Minibinder design against a Bacteroidota glycosyltransferase 2-like domain-containing protein

Target sequence: MNVSLILPCYNPPQDWERNVYTNYVAFCDRINDKAELIMVIDGVSESITGEQLIYLQQNIPLLKLIQYAENRGKGYALRQGVAAATGNIILYTDIDFPYTIESMYAVYNDLKNDFHDVAIGVKNESYYTHIPPVRKAISQALRAMIKTFLSLPVTDTQCGLKGFKQTVKPLFLKTTIDRYLFDLEFVRNCYGSRHHTIHPIPVALNEQVHFRKMNYRILLPELLNFAMLLTKKPNE

Starting binder, 75 residues: MPLDGVRVTSPSARVLLEAARELLKELRKRDVLIFFYPNENYYLAQIRAVDSGSSPEFLERAKRRFEELIRELER

Predicted structure:
Amino acid sequence: MNVSLILPCYNPPQDWERNVYTNYVAFCDRINDKAELIMVIDGVSESITGEQLIYLQQNIPLLKLIQYAENRGKGYALRQGVAAATGNIILYTDIDFPYTIESMYAVYNDLKNDFHDVAIGVKNESYYTHIPPVRKAISQALRAMIKTFLSLPVTDTQCGLKGFKQTVKPLFLKTTIDRYLFDLEFVRNCYGSRHHTIHPIPVALNEQVHFRKMNYRILLPELLNFAMLLTKKPNE
Amino acid sequence: MPLDGVRVTSPSARVLLEAARELLKELRKRDVLIFFYPNENYYLAQIRAVDSGSSPEFLERAKRRFEELIRELER
Repeated sequence: MNVSLILPCYNPPQDWERNVYTNYVAFCDRINDKAELIMVIDGVSESITGEQLIYLQQNIPLLKLIQYAENRGKGYALRQGVAAATGNIILYTDIDFPYTIESMYAVYNDLKNDFHDVAIGVKNESYYTHIPPVRKAISQALRAMIKTFLSLPVTDTQCGLKGFKQTVKPLFLKTTIDRYLFDLEFVRNCYGSRHHTIHPIPVALNEQVHFRKMNYRILLPELLNFAMLLTKKPNE
Repeated sequence: MPLDGVRVTSPSARVLLEAARELLKELRKRDVLIFFYPNENYYLAQIRAVDSGSSPEFLERAKRRFEELIRELER
């Protein structure tokens, strides 16, 4: 298996299963290869029906489903998907495919041609012209904290599109943060590694993407997760 | 390759998926994952415990309950 595409799924929008099929086919066509699709259903929910899962099963022969009872967070879900991934190249993105197929291809192609071991999506300038002001402010605050306290070469760590070679899989699986800041923990682990090369890749959003409301109730636990990262060494 | 060995099959994807969802609701507070693998002639579900508190006896009870749910849905 050359490629694993991992999708965490929690409370998806209407008609999500058709959008997944359409984008999965477009991605496989663009890379001119088959991809294992690993979908992680992060808790039982009424928005995900048996009919939707059957639709995907019938139309995507390389589909693998992982399900569990309780929502645990995107980082937890992705760790389960990554643990099950068999592809030489592992990509993850969001269930609604918010990034263009060309952006997904750029991440894939960087890894396919052995240029780098990790390709992390970073948001281009057009992204910041389309986001709500509150979300922009929170993103800028996080990037300032990363620059000030973690000194990472890249501060735009929270982009939902990333890829890596299977040899990097252990660095993802050692992450402990289950929610929002799992991306930061993973990127920090990658830069702390002496054995892997990392490449930030500008990615673009699809024109029809609508931003979901941020659940501000998670901010305090995420501040605690950030403080925990300050006390841990990379790759621990 | 999981070491628990707890596997359930059905010729119907709908029955397997619906039974799995009902089982997960019953096991809500346990850290259990259900993996779904399609095959040419049947569908395979595999139950794994994630935390260290789950025993082989628990997994066998979960398997039996899963099979009961499948039988109820096939009626």

The site centred on target strand L63–Y68, with the helix carrying L53, I54 and Q57 and the loops carrying V44, E70 and R72. Binder strand 2 paired with the target strand through the backbones of I34 and F36, while binder helix 1 lay across the neighbouring surface. All structures and binding outcomes here were predicted, and none was measured. Each candidate was built from and compared with the reference, the best design up to that point.

1. L17->A in the binder: likely a poorer binder than the reference. L17, on helix 1, had rested against target L53 and I54. Alanine made no lasting contact, and binder Y43 also left target Q57. A methyl group was probably too short to reach this nonpolar patch.

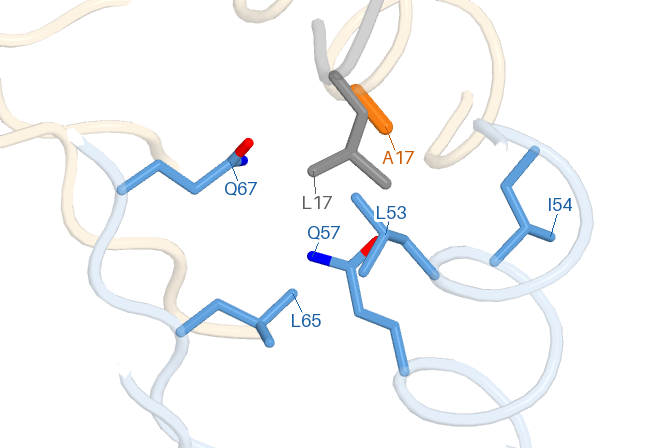
L17->A beside target L53, I54 and Q57, with the old side chain gray, the new one orange and target residues blue. Throughout, dashed lines are the polar contacts of just the one model drawn; the text follows the consensus of the predictions, so the two can differ.

2. The V32->A/P38->L variant looked like a much worse binder than the reference in the prediction. On strand 2, V32 had only grazed target Q67 and Y68, and P38 had grazed Q57, P61 and L63. The variant could not be placed reliably on the target, and neither change could be blamed alone.

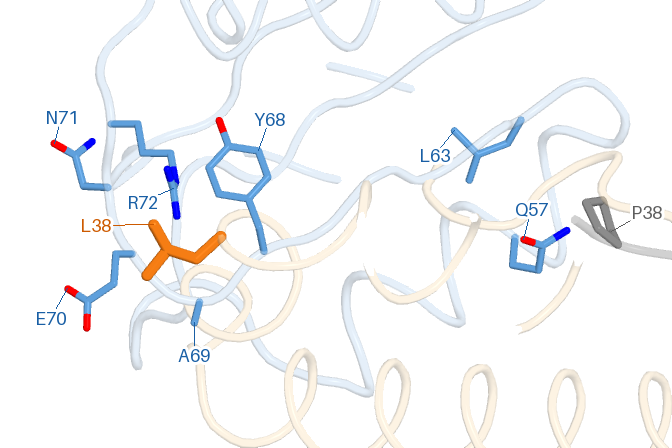
P38->L, overlaid on the earlier design's pose, with target Q57, L63 and Y68–R72.

3. Y37->E/Y43->L, compared with the reference, produced far looser predicted binding. Y37 on strand 2 had lain against target K64, and Y43 on strand 3 against target Q57. No dependable binding arrangement emerged. Glutamate might have paired with the lysine, but losing both aromatic rings may have outweighed any such attraction.

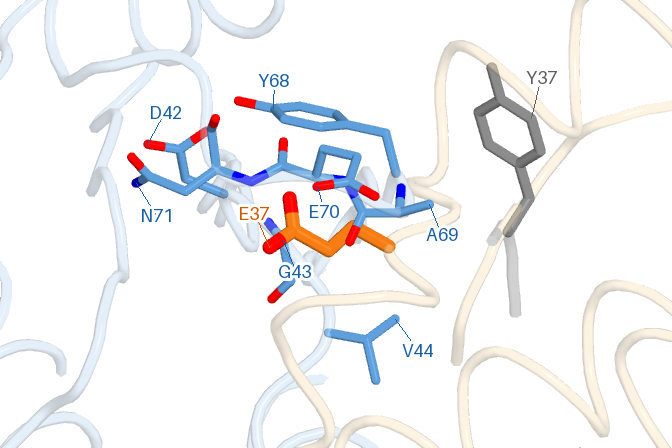
Y37->E, overlaid on the earlier design's pose, with target D42–V44 and Y68–N71.

4. Per the model, F36->L probably left recognition of the target intact. Leucine kept the strand's backbone hydrogen bond and its packing with target L65, but lacked the ring's contact with Q57. A smaller hydrophobic side chain apparently sufficed in this background. The reference kept F36.

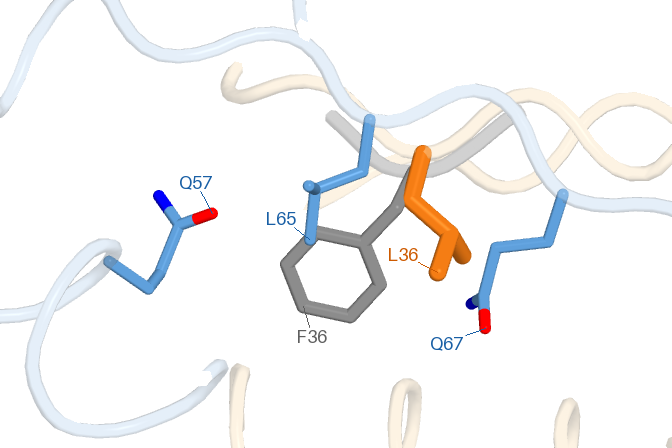
F36->L with target Q57, L65 and Q67.

5. The D31->N/F36->E variant was expected to bind the target much worse. Loop residue D31 had formed a salt bridge with target R72, and F36 had covered target L65. The complex no longer took a well-defined shape. Removing the charge pair, putting a carboxylate against leucine, or both could have been responsible.

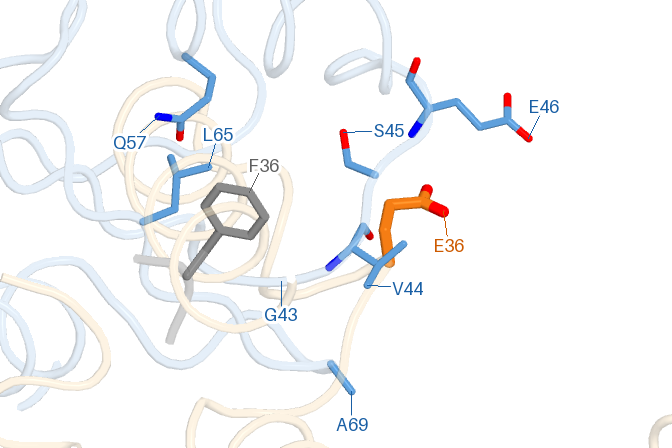
F36->E, overlaid on the earlier design's pose, with target G43–E46, Q57 and L65.

6. Applied to this binder, L24->I was predicted to be beneficial for binding. On helix 1, isoleucine kept the contacts with target V44, Q67 and A69 and gave up Y68. Binder L17, R21 and V50 gained contacts with target Q57, G50 and R72, respectively, suggesting that the β-branched side chain seated the binder better. This candidate became the reference.

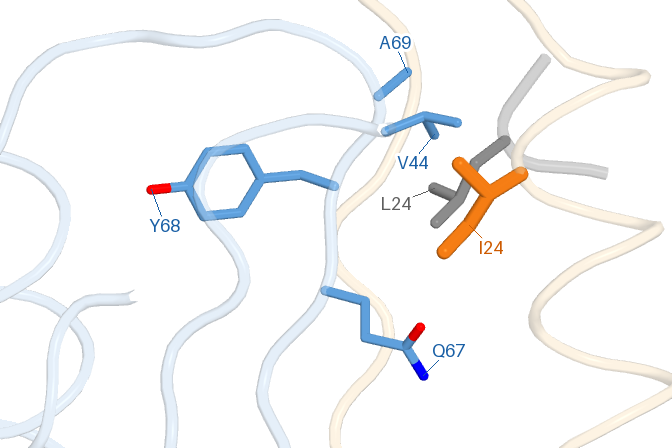
L24->I with target V44, Q67, Y68 and A69.

7. F36->L, now alongside I24: likely a poorer binder than the reference. Leucine again held target L65 and lost Q57. Binder K25 gained target V44, while binder V50 lost R72. The local effect matched candidate 4, so the ring's value seemed to depend on the rest of the interface.

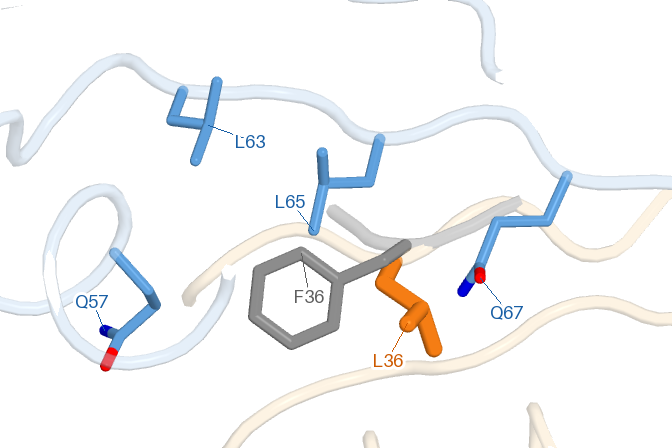
F36->L with target Q57, L63, L65 and Q67.

8. The P38->I variant was modelled as a much worse binder than the reference. Proline had lightly brushed target P61, L63 and K64, whereas isoleucine leaned on Q57. Binder R21 lost its packing with target G50, and binder V50 with R72. Proline's constrained backbone may have mattered more than its slight contacts.

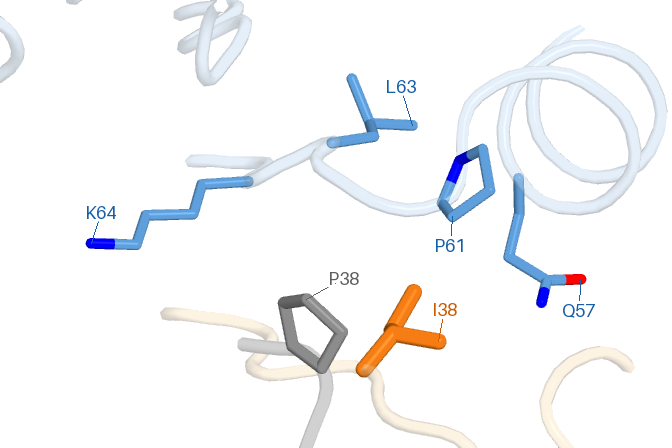
P38->I with target Q57, P61, L63 and K64.

9. I34->T, compared with the reference, produced looser computed binding. The backbone hydrogen bond to target Q67 survived, though binder R21 lost target G50. The contacts at position 34 did not explain the decline; the more polar threonine may have supported the binder's own core less well.

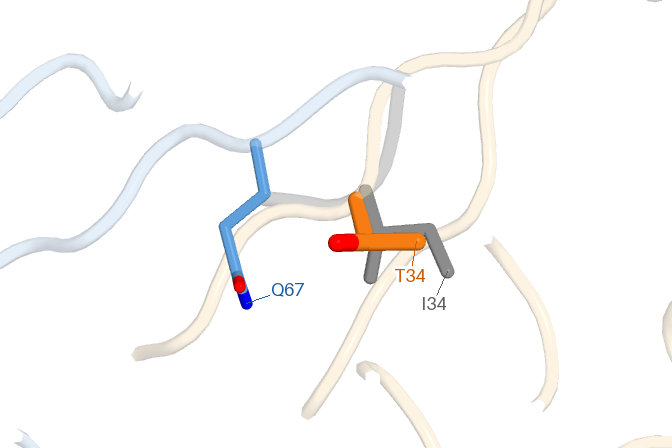
I34->T with target Q67.

10. Per the model, Y43->W probably impaired recognition of the target. In this reference, tyrosine was hydrogen-bonded to target Q57, while tryptophan merely rested against it. Binder R28 gained a salt bridge with target E70, but binder L17 lost Q57 and R21 lost G50. The bulkier ring, lacking a hydroxyl, appeared to suit the glutamine less well.

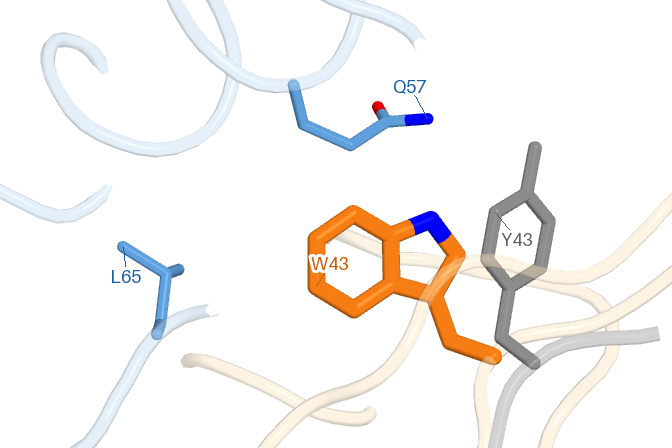
Y43->W with target Q57 and L65.

11. The L17->I/V32->I variant was expected to bind the target better. L17 had touched target I54 and Q57, and I17 extended this to L53 and L65, bridging the target's helix and strand. I32 stayed marginal, skimming target A69 as well as Q67 and Y68. The contacts pointed toward position 17, but this pair could not settle the credit. Both changes entered the reference.

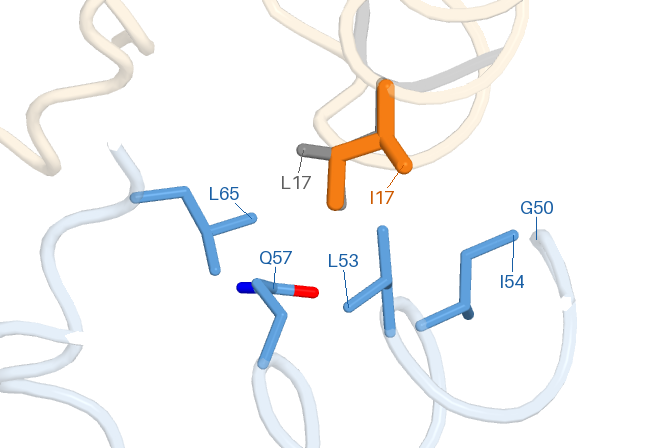
L17->I with target L53, I54, Q57 and L65.

12. Applied to this binder, R21->M was predicted to be beneficial for binding. Methionine gave up arginine's hydrogen bond to the backbone of target I48, kept T49 and G50, and reached L53. Further along helix 1, K25 gained target V44, and R28 gained packing and a salt bridge with target E70. A flexible, uncharged side chain probably suited the nonpolar surface better. M21 was carried forward.

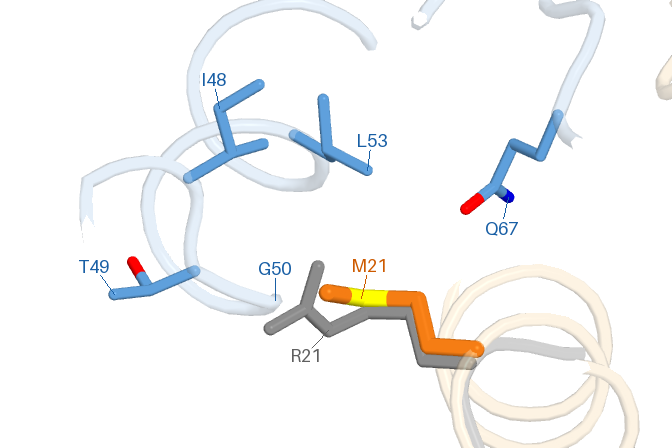
R21->M with target I48, T49, G50 and L53.

13. A13->L in the binder: likely a far poorer binder than the reference. Alanine, on helix 1, had touched target Q57, and leucine added I54 and Q58. Binder F36 gained target Q67, but binder I17 lost Q57 and L65, and M21 lost L53. The extra bulk plausibly propped the helix away from the hydrophobic patch.

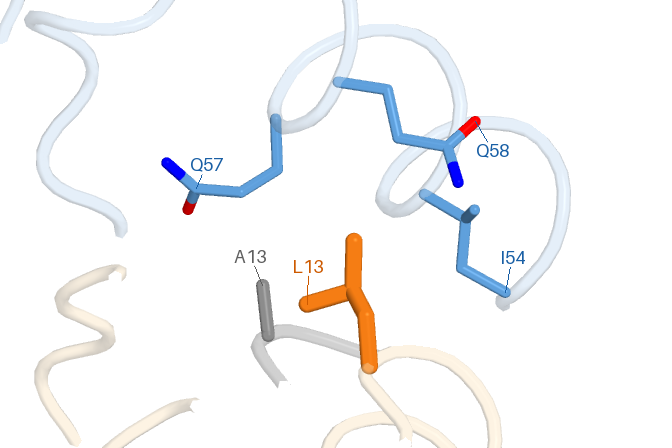
A13->L with target I54, Q57 and Q58.

14. The I17->L variant looked, in the prediction, like a much worse binder than the reference. Leucine held target L53 and I54 but not Q57 or L65. Binder R28 lost target E70 and P38 lost L62, although D31 gained packing with R72. Because I32 remained, this reversal isolated position 17 and suggested that shape mattered even at equal size.

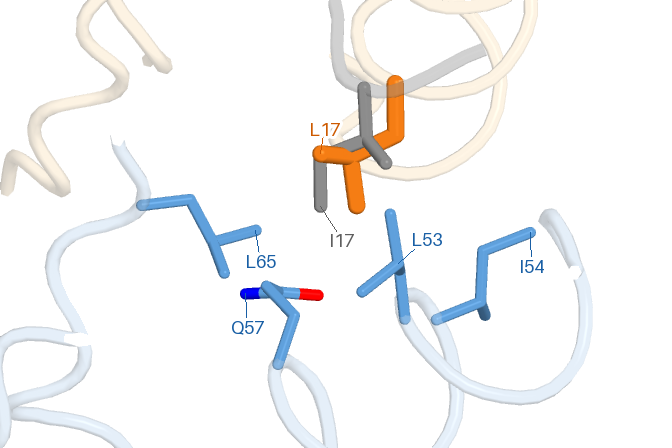
I17->L with target L53, I54, Q57 and L65.

15. A13->L/P38->K, compared with the reference, produced far looser predicted binding. L13 again spread onto target I54 and Q58, with the same losses at binder I17 and M21. Lysine exchanged proline's packing on target L62 and L63 for glancing contact with Q57 and P61. A13->L alone had caused a large drop, so lysine's share was unclear.

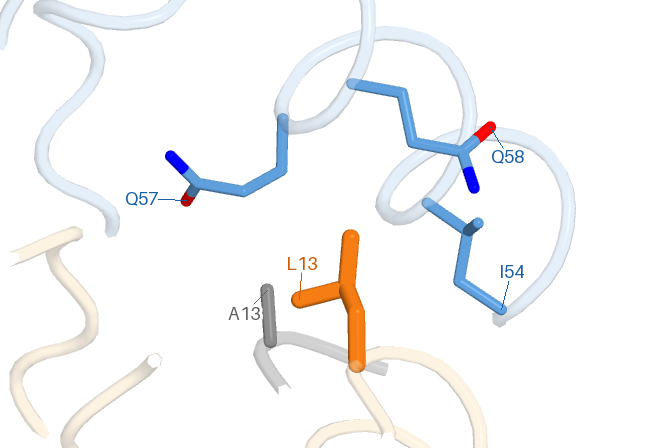
A13->L with target I54, Q57 and Q58.

16. Per the model, I24->L probably impaired recognition of the target. Leucine kept target Q67 and Y68 but lost A69, and binder R28 lost both A69 and E70, salt bridge included. As in candidate 6, isoleucine seemed to position helix 1 better.

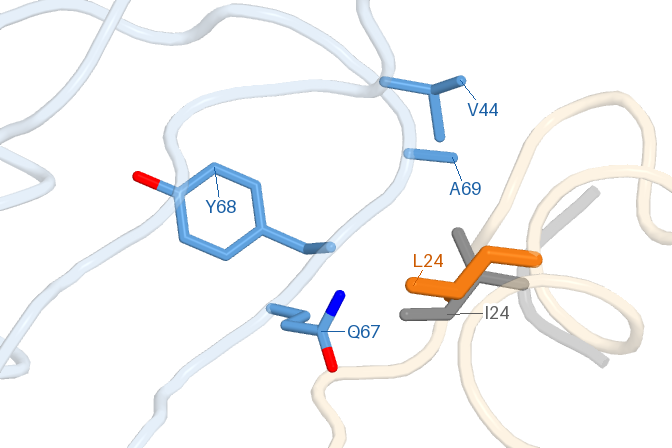
I24->L with target V44, Q67, Y68 and A69.

17. The P38->K variant was expected to bind the target worse. Lysine left target L62 and L63 and only brushed Q57 and P61. Binder Y43 lost its hydrogen bond to target Q57, and binder R28 its packing with E70. As with isoleucine, removing proline may have unsettled the end of the pairing strand.

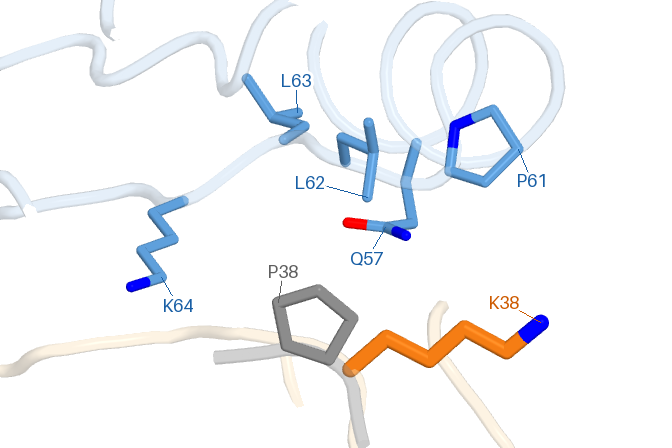
P38->K with target Q57 and P61–K64.

Candidate 12, carrying L17->I/R21->M/L24->I/V32->I, was the best overall. It was predicted to bind far better than the starting design, with a confidently modelled interface.

Final binder: MPLDGVRVTSPSARVLIEAAMELIKELRKRDILIFFYPNENYYLAQIRAVDSGSSPEFLERAKRRFEELIRELER

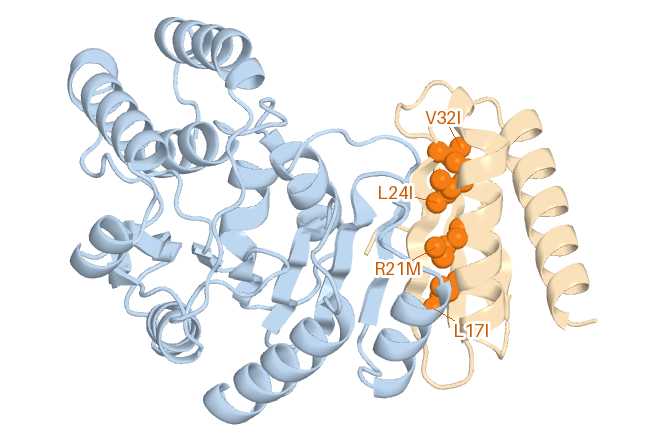
The final complex, with the target pale blue, the binder pale orange and side chains differing from the start as orange spheres.

For this target, the predictions favored a closely fitted hydrophobic face on binder helix 1: isoleucine at 17 against target L53, I54, Q57 and L65, methionine at 21 against T49, G50 and L53, and isoleucine at 24 against Q67–A69. Position 13 did better small. On the binder's sheet, they favored I34 and F36 pairing with target Q67 and L65, proline at 38 beside L62 and L63, and tyrosine at 43 hydrogen-bonded to Q57. Binder R28 and D31 supplied salt bridges to target E70 and R72, and L33, F35 and Y37 added packing, though none of these, nor I32, was tested alone.

The predictions argued against bulk at 13, alanine or leucine at 17, leucine at 24, threonine at 34, tryptophan at 43 and replacing P38. Leucine at 36 was at best neutral, and acidic residues at 36 or 37 appeared only in paired changes that fared badly.